User: The target is an anti-sigma factor antagonist from Planctomycetota.

Target sequence: MTTDSLYVTREVGDVTVVSFQQSQILDAMTIERMGTTLKALIEGKANGRFVFDFSHVTYMSSSALGMLIGLQRRILQEQAQLKLCGVRDDIMEVFRITKLDTVFDIYKDIRATTEAFRKNL

Starting nanobody, numbered sequentially along its chain: QVQLVESGGGLVQAGDSLTLSCAASGRTSSLFAMGWFRQHPGKEREFVASIILILDITYYADSVKGRFTISRDDVKNMVYLQMNSLKPEDTAVYYCAATNRFTPGLDPEKYNYWGQGTQVTVSS

In silico complex, binder last:
């Protein structure tokens, strides 16, 4: 399984946008590979600005949420910034119930995240 | 929404230890980070230490690494700064600060809430 089948990346100014391509983030090997490759991306850009776009994602397992928490820890360790967007309402409710809405900075869409970065928010 | 009250400052001798406390009250459940800053006479506030509350990640200014430790007590909504091996150059007003912004907390401009400060004076 290539990285392109998991997510695609693009640069918008100084922001690295990661768009997840899997509609369901369930499989343990997939989650481990996403975590490992995204961690390397984050380490490669100290003080970097990242957006994770979930607009194609309809379901995430508890293991996928754990992977995201691990990535946020790495973001903070690298003094980088991470904004999430495109989180579907039913997944957002899971974030609220588990208090992940207090761990992650979540916006409606990519435009809102880039606007927030431009305002140094 | 959030009030911060520092305590524990005072006059000590070089080489002494001192613990600062910061009590947070109000709508504290949304806080992301808390930290300590200090202001030397005639200078701008400088970063000392910060902690990401849920993730328990800590950061320290180079000048205090190995001497100062930030910690927290979630039940009491307290954050502490243990200051060991104090030097005269540690003399400053120390401020507790808190933020709901998703930041490592090194930049004072990212903090929403500030205490009134407590004086620490280290004599030679």
């Amino acid at each position: 399984m290539t990285t392109d089948s998991l997510y695609v990346t693009r640069e918008v100014g100084d922001v690295t946008v990661v768009s997840f391509q899997q509609s369901q983030i369930l499989d343990a090997m997939t989650i481990e590979r996403m975590g490992t490759t995204l961690k390397a991306l984050i380490e490669g850009k100290a003080n970097g600005r990242f957006v994770f776009d979930f607009s194609h994602v309809t379901y995430m397992s508890s293991s996928a949420l754990g992977m995201l928490i691990g990535l946020q820890r790495r973001i903070l360790q690298e003094q980088a910034q991470l904004k999430l967007c495109g989180v579907r309402d039913d997944i957002m409710e899971v974030f609220r119930i588990t208090k992940l809405d207090t761990v992650f900075d979540i916006y409606k869409d990519i435009r809102a995240t880039t606007e927030a970065f431009r305002k140094n928010l | 929404q959030v009030q911060l009250v520092e305590s524990g400052g005072g006059l000590v001798q070089a080489g002494d230890s001192l613990t600062l406390s910061c009590a947070a009250s109000g709508r504290t459940s949304s806080l992301f980070a808390m930290g300590w800053f200090r202001q030397h006479p005639g200078k701008e506030r400088e970063f000392v230490a910060s902690i990401i509350l849920i993730l328990d990640i800590t950061y320290y200014a180079d000048s205090v690494k190995g001497r100062f430790t930030i910690s927290r007590d979630d039940v009491k909504n307290m954050v502490y700064l243990q200051m060991n091996s104090l030097k005269p150059e540690d003399t400053a007003v120390y401020y507790c600060a808190a933020t709901n912004r998703f930041t490592p907390g090194l930049d004072p401009e990212k903090y929403n809430y500030w205490g009134q400060g407590t004086q620490v004076t280290v004599s030679s």

Model: All structures and effects described here come from computational prediction, not measurement.

User: What is the verdict on R101K/F102E in the binder?

Model: Predicted to be detrimental. In CDR3, R101 only grazes target N120 and L121, while F102 lies against target T102, V103, F104 and D105. The candidate has no reliable pose. Plausibly, glutamate loses the ring's packing and brings negative charge near target D105.

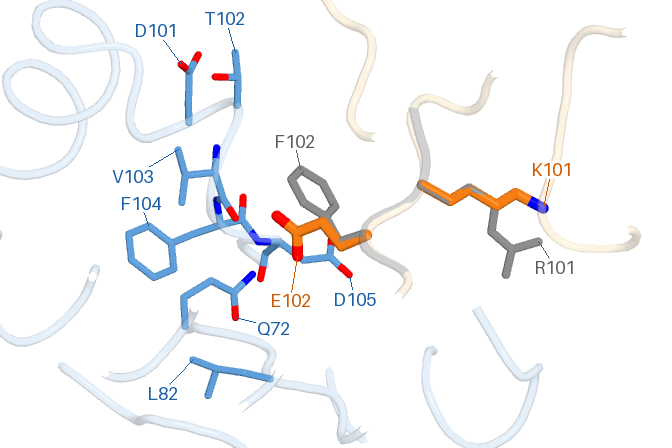
R101K/F102E laid onto the earlier pose near target T102 to D105, with old side chains gray, new ones orange and target residues blue. These views use one predicted model apiece and draw its polar contacts as dashes; the discussion ignores those that don't recur across predictions.

User: How would you classify I52T/F102E?

Model: Strongly detrimental to predicted affinity. I52 in CDR2 rests on the target's helical L76, and threonine offers less hydrophobic surface. The pose is again uncertain. The shared F102E is a suspect, though it never appears alone.

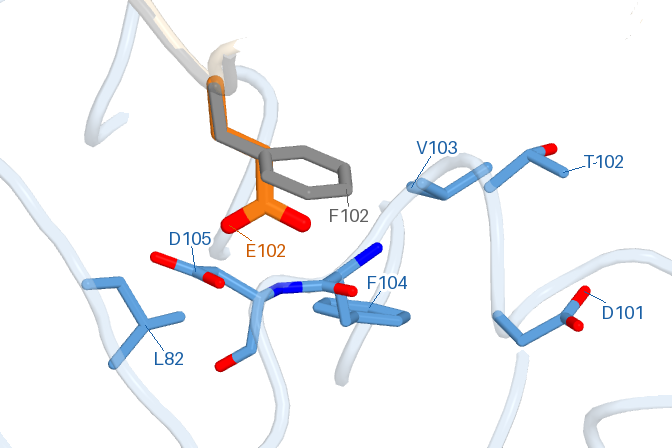
F102E laid onto the earlier pose beside target T102, V103, F104 and D105.

User: Would you expect I52Y/I57V to destabilise the complex?

Model: No, predicted stability stays about the same. Both CDR2 positions keep touching target L76, while Y52 adds a hydrogen bond to target Q79 and V57 reaches target Q77. Binder Y59 and K110 lose hydrogen bonds to the backbone of target L76 and N120, respectively, so gains and losses may cancel. The starting design remains the current lead.

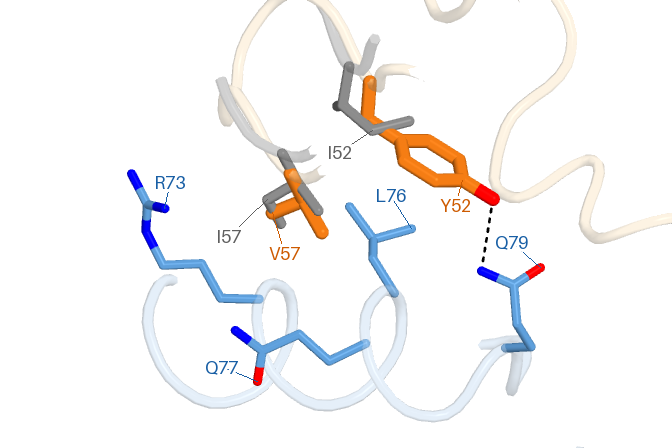
I52Y/I57V with target R73, L76, Q77 and Q79.

User: Does F32I/I54L/L55M/Y59F favour binding or disfavour it?

Model: It strongly disfavours it in the prediction. In the current lead, F32 in CDR1 touches target L76; in CDR2, I54 covers target T102 and V103, L55 meets target R73, and Y59 bonds to the target backbone. The replacements are all hydrophobic, so shape or Y59's lost hydroxyl may matter, but no dependable pose emerges to tell.

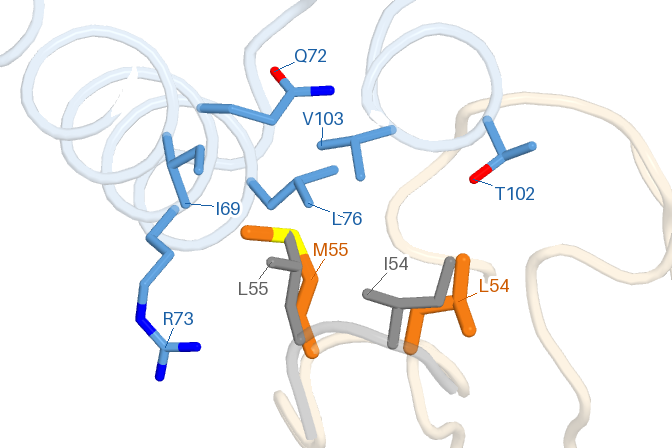
I54L/L55M near target R73, L76, T102 and V103.

User: Does F102L/P104L impair binding?

Model: Yes, predicted binding is severely impaired. Leucine replaces both the flat ring at binder 102 and the proline touching target L76 and Q79. Poorer packing or a looser CDR3 could be responsible, but the new pose is too uncertain to say.

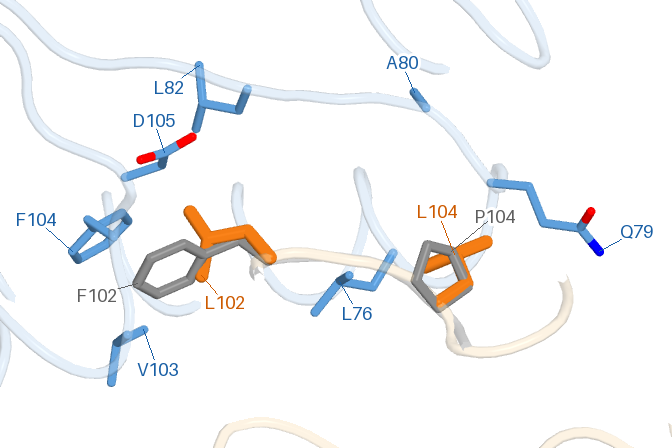
F102L/P104L laid onto the earlier pose near target L76, Q79, V103 and F104.

User: And the verdict on L55K/I57A/R101L/F102P?

Model: Highly detrimental, as modelled, with no convincing pose. Lysine puts positive charge beside target R73, alanine shortens the side chain covering target R73 and L76, and proline removes F102's ring. Any of these could outweigh the replacement at the barely engaged binder R101.

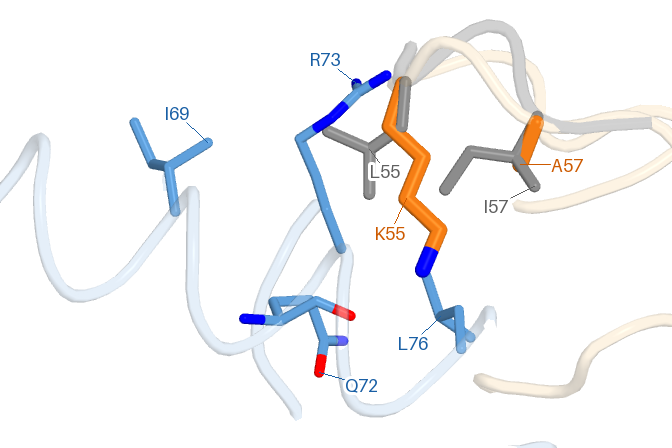
L55K/I57A laid onto the earlier pose beside target Q72, R73 and L76.

User: Is I57V/L106S enhancing, neutral or detrimental?

Model: Predicted to be enhancing, so it becomes the current lead. V57 keeps target L76 and trades target R73 for Q77. In CDR3, S106 gives up leucine's contact with target Q79. Meanwhile binder L55 extends its packing to target Q72 and V103, as it does in the earlier V57 candidate. The smaller valine may let CDR2 settle closer, though neither replacement is isolated.

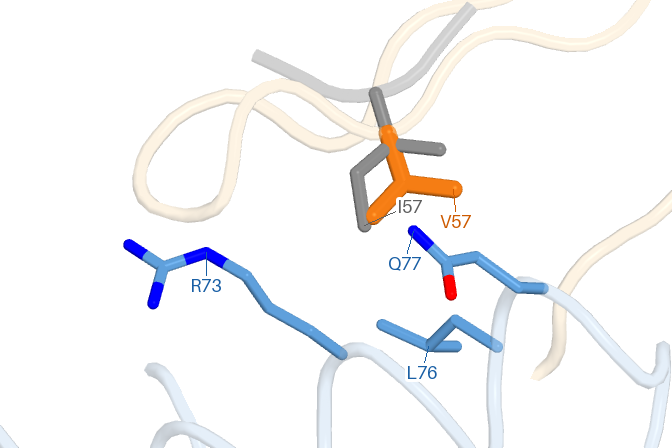
I57V beside target R73, L76 and Q77.

User: Would F32R/I54S destabilise the complex?

Model: No, the complex is predicted to be more stable, and this becomes the current lead. Where F32 touches target L76, R32 lies against target T102, whose polar surroundings may suit arginine. S54 keeps the contact with target V103 despite being smaller. Binder R101 also gains a hydrogen bond to the backbone of target N120. The credit belongs to the pair.

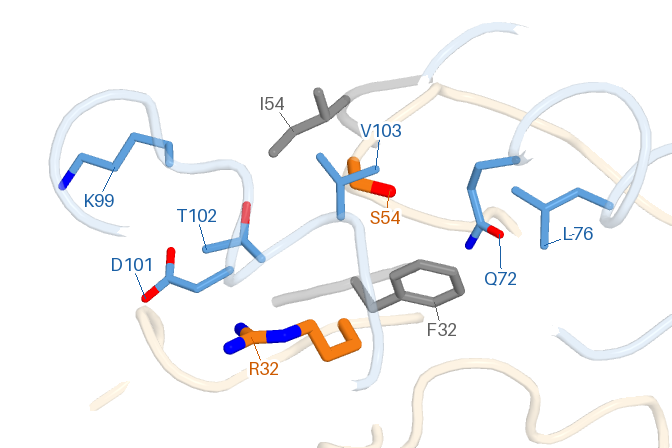
F32R/I54S near target L76, D101, T102 and V103.

User: Which way does L55N/Y59E/R101K/F102V push binding?

Model: Strongly against it, by prediction. Binder L55 now nestles among target Q72, R73, L76 and V103, and F102 still spans target T102 to D105. Asparagine and valine would probably cover less of each patch, while the hydrogen bonds from binder Y59 and R101 are also at risk. Without a trustworthy pose, these costs cannot be separated.

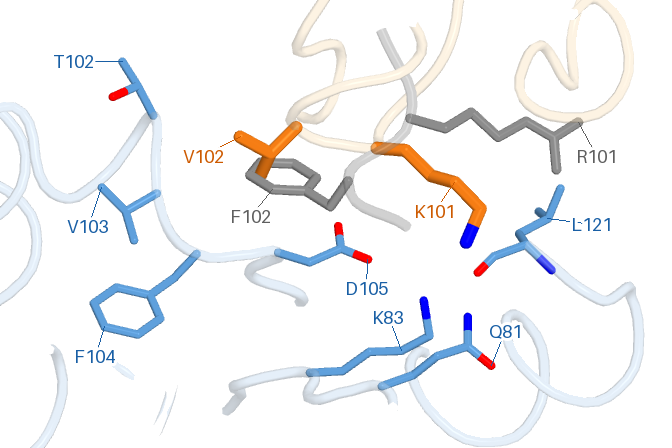
R101K/F102V near target V103, F104, D105 and L121.

User: Does R101L/P104F impair binding?

Model: Yes, predicted binding is weaker. L101 loses arginine's hydrogen bond to target N120 and only brushes target L121. Binder F104 reaches target Q79, where proline has no lasting contact in the current lead. However, binder R32 slips off target T102 and binder F102 off target V103, which may cost more than the new ring provides.

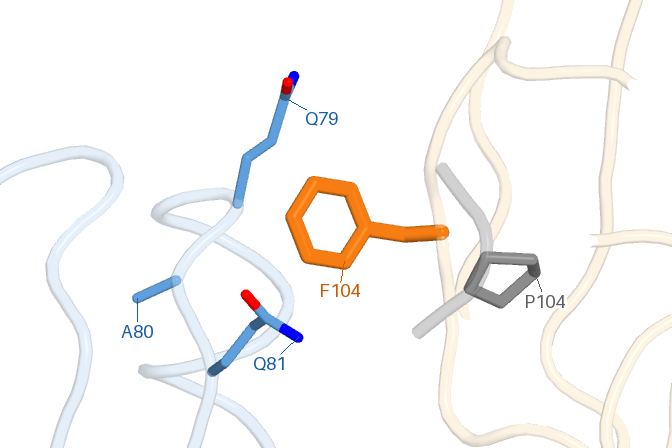
P104F near target Q79, A80 and Q81, with the old binder laid onto the new pose.

User: What is your verdict on R32K/S54G/V57M/K110R?

Model: Very detrimental in the prediction. K32 still touches target T102, M57 covers target R73 and L76, and R110 in CDR3 extends lysine's bonding with target N120 to Q81 and L121. G54 loses target V103, and binder Y59 loses its bond to the target backbone. The contacts do not readily explain so large a drop, but extra hydrogen bonds evidently guarantee nothing.

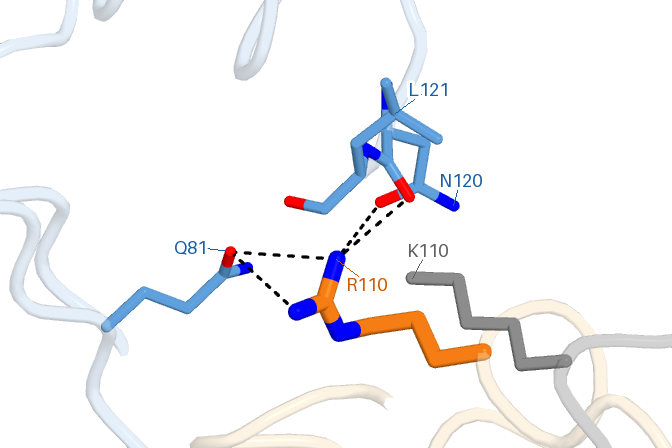
K110R with target Q81, N120 and L121.

User: How do you classify I52Y/R101L/P104F/K110W?

Model: Enhancing for predicted affinity, making it the current lead. Y52 keeps isoleucine's contact with target L76 and adds hydrogen bonds to target Q72 and the backbone of V103. Binder F104 now rests on target L76, and L101 on target L121. W110 only skims target Q81 and N120, and the hydrogen bonds from binder positions 59, 101 and 110 disappear.

R101L/P104F alone fares worse on the same background, so adding I52Y/K110W makes the difference. Tyrosine's combined packing and bonding is a plausible reason, but it seems to need the right neighbours, since I52Y/I57V is neutral.

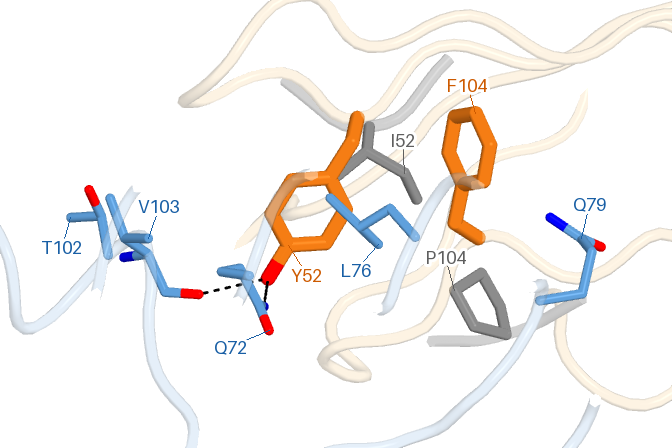
I52Y/P104F with target Q72, L76, Q79 and V103.

User: Should L55V/S106G destabilise the complex?

Model: Yes, it is predicted to be greatly destabilised. V55 keeps only target V103, losing leucine's packing on target Q72 and R73 and its backbone hydrogen bond to R73. Binder Y52 also loses target Q72, and binder R32 loses target T102. Position 106 hardly meets target Q79 either way, so valine's shorter reach is the likelier cause, although glycine could loosen CDR3.

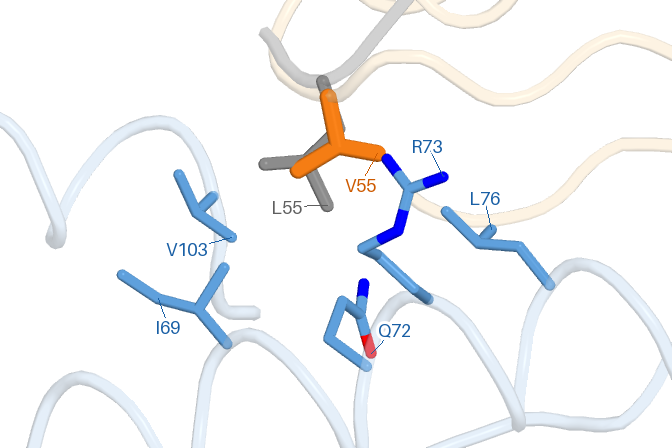
L55V beside target Q72, R73, L76 and V103.

User: Is binding favoured or disfavoured by R32K/Y52R/L55D/F102Y?

Model: Heavily disfavoured in the model, which finds no credible pose. Charged side chains replace binder Y52 and L55, which cover the hydrophobic target L76 and V103, respectively. Burying charge there is probably costly. The milder replacements, lysine near target T102 and an added hydroxyl on binder F102, cannot be judged separately.

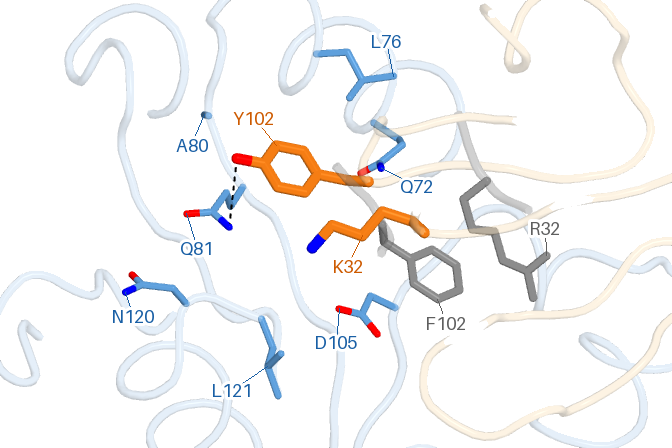
R32K/F102Y with target residues including Q72, L76, Q81 and D105.

User: Does Y52I/F102N impair binding?

Model: Yes, predicted binding is badly impaired. I52 keeps target L76 but loses both of tyrosine's hydrogen bonds. N102 exchanges the ring's packing for hydrogen bonds to target D105 and the backbone of T102 and V103. Binder Y59 regains its bond to target L76, while binder F104 moves from target L76 to Q79. The new polar contacts apparently cannot make up for the two aromatic side chains.

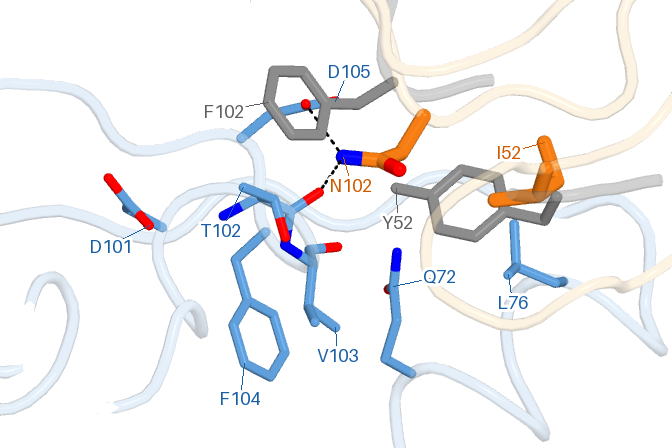
Y52I/F102N with target Q72, L76, T102, V103 and D105.

User: Which design comes out best overall?

Model: The one carrying I57V/L106S, F32R/I54S and I52Y/R101L/P104F/K110W. Its interface is confidently modelled, and its predicted binding is far better than the starting design's.

Final sequence: QVQLVESGGGLVQAGDSLTLSCAASGRTSSLRAMGWFRQHPGKEREFVASIYLSLDVTYYADSVKGRFTISRDDVKNMVYLQMNSLKPEDTAVYYCAATNLFTFGSDPEWYNYWGQGTQVTVSS

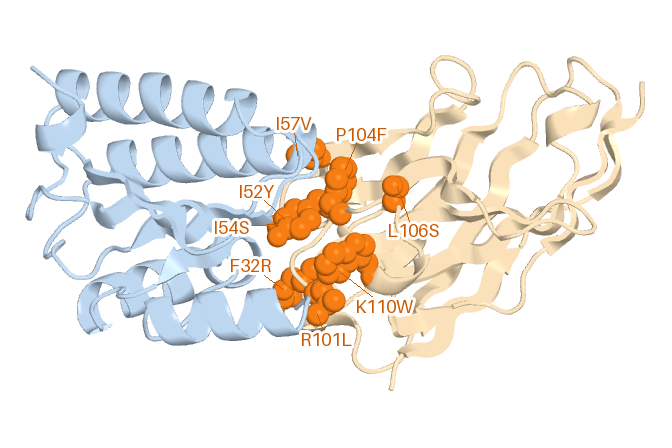
The whole final complex, with the target pale blue, the binder pale orange and side chains that differ from the start as orange spheres.

User: What does this target want from a binder?

Model: The predictions favour well-fitted hydrophobic cover over two patches: the helix bearing target Q72, R73 and L76, and the stretch from target T102 to D105. Binder L55 bridges them, and binder F102 lies along the second. Every candidate replacing either fares worse, even with other hydrophobic residues, although neither is ever replaced alone.

Around these, the predictions favour tyrosine at binder 52, packing on target L76 while bonding to Q72 and the V103 backbone. In the combinations retained, binder V57 and F104 add nonpolar cover on target L76, binder L101 meets target L121, and the polar binder R32 and S54 sit by target T102 and V103. Hydrogen bonds from binder 59, 101 and 110 appear dispensable.

The models argue against shortening or charging binder 55, trading the ring at binder 102 for polar contacts, and adding peripheral hydrogen bonds at the expense of central packing.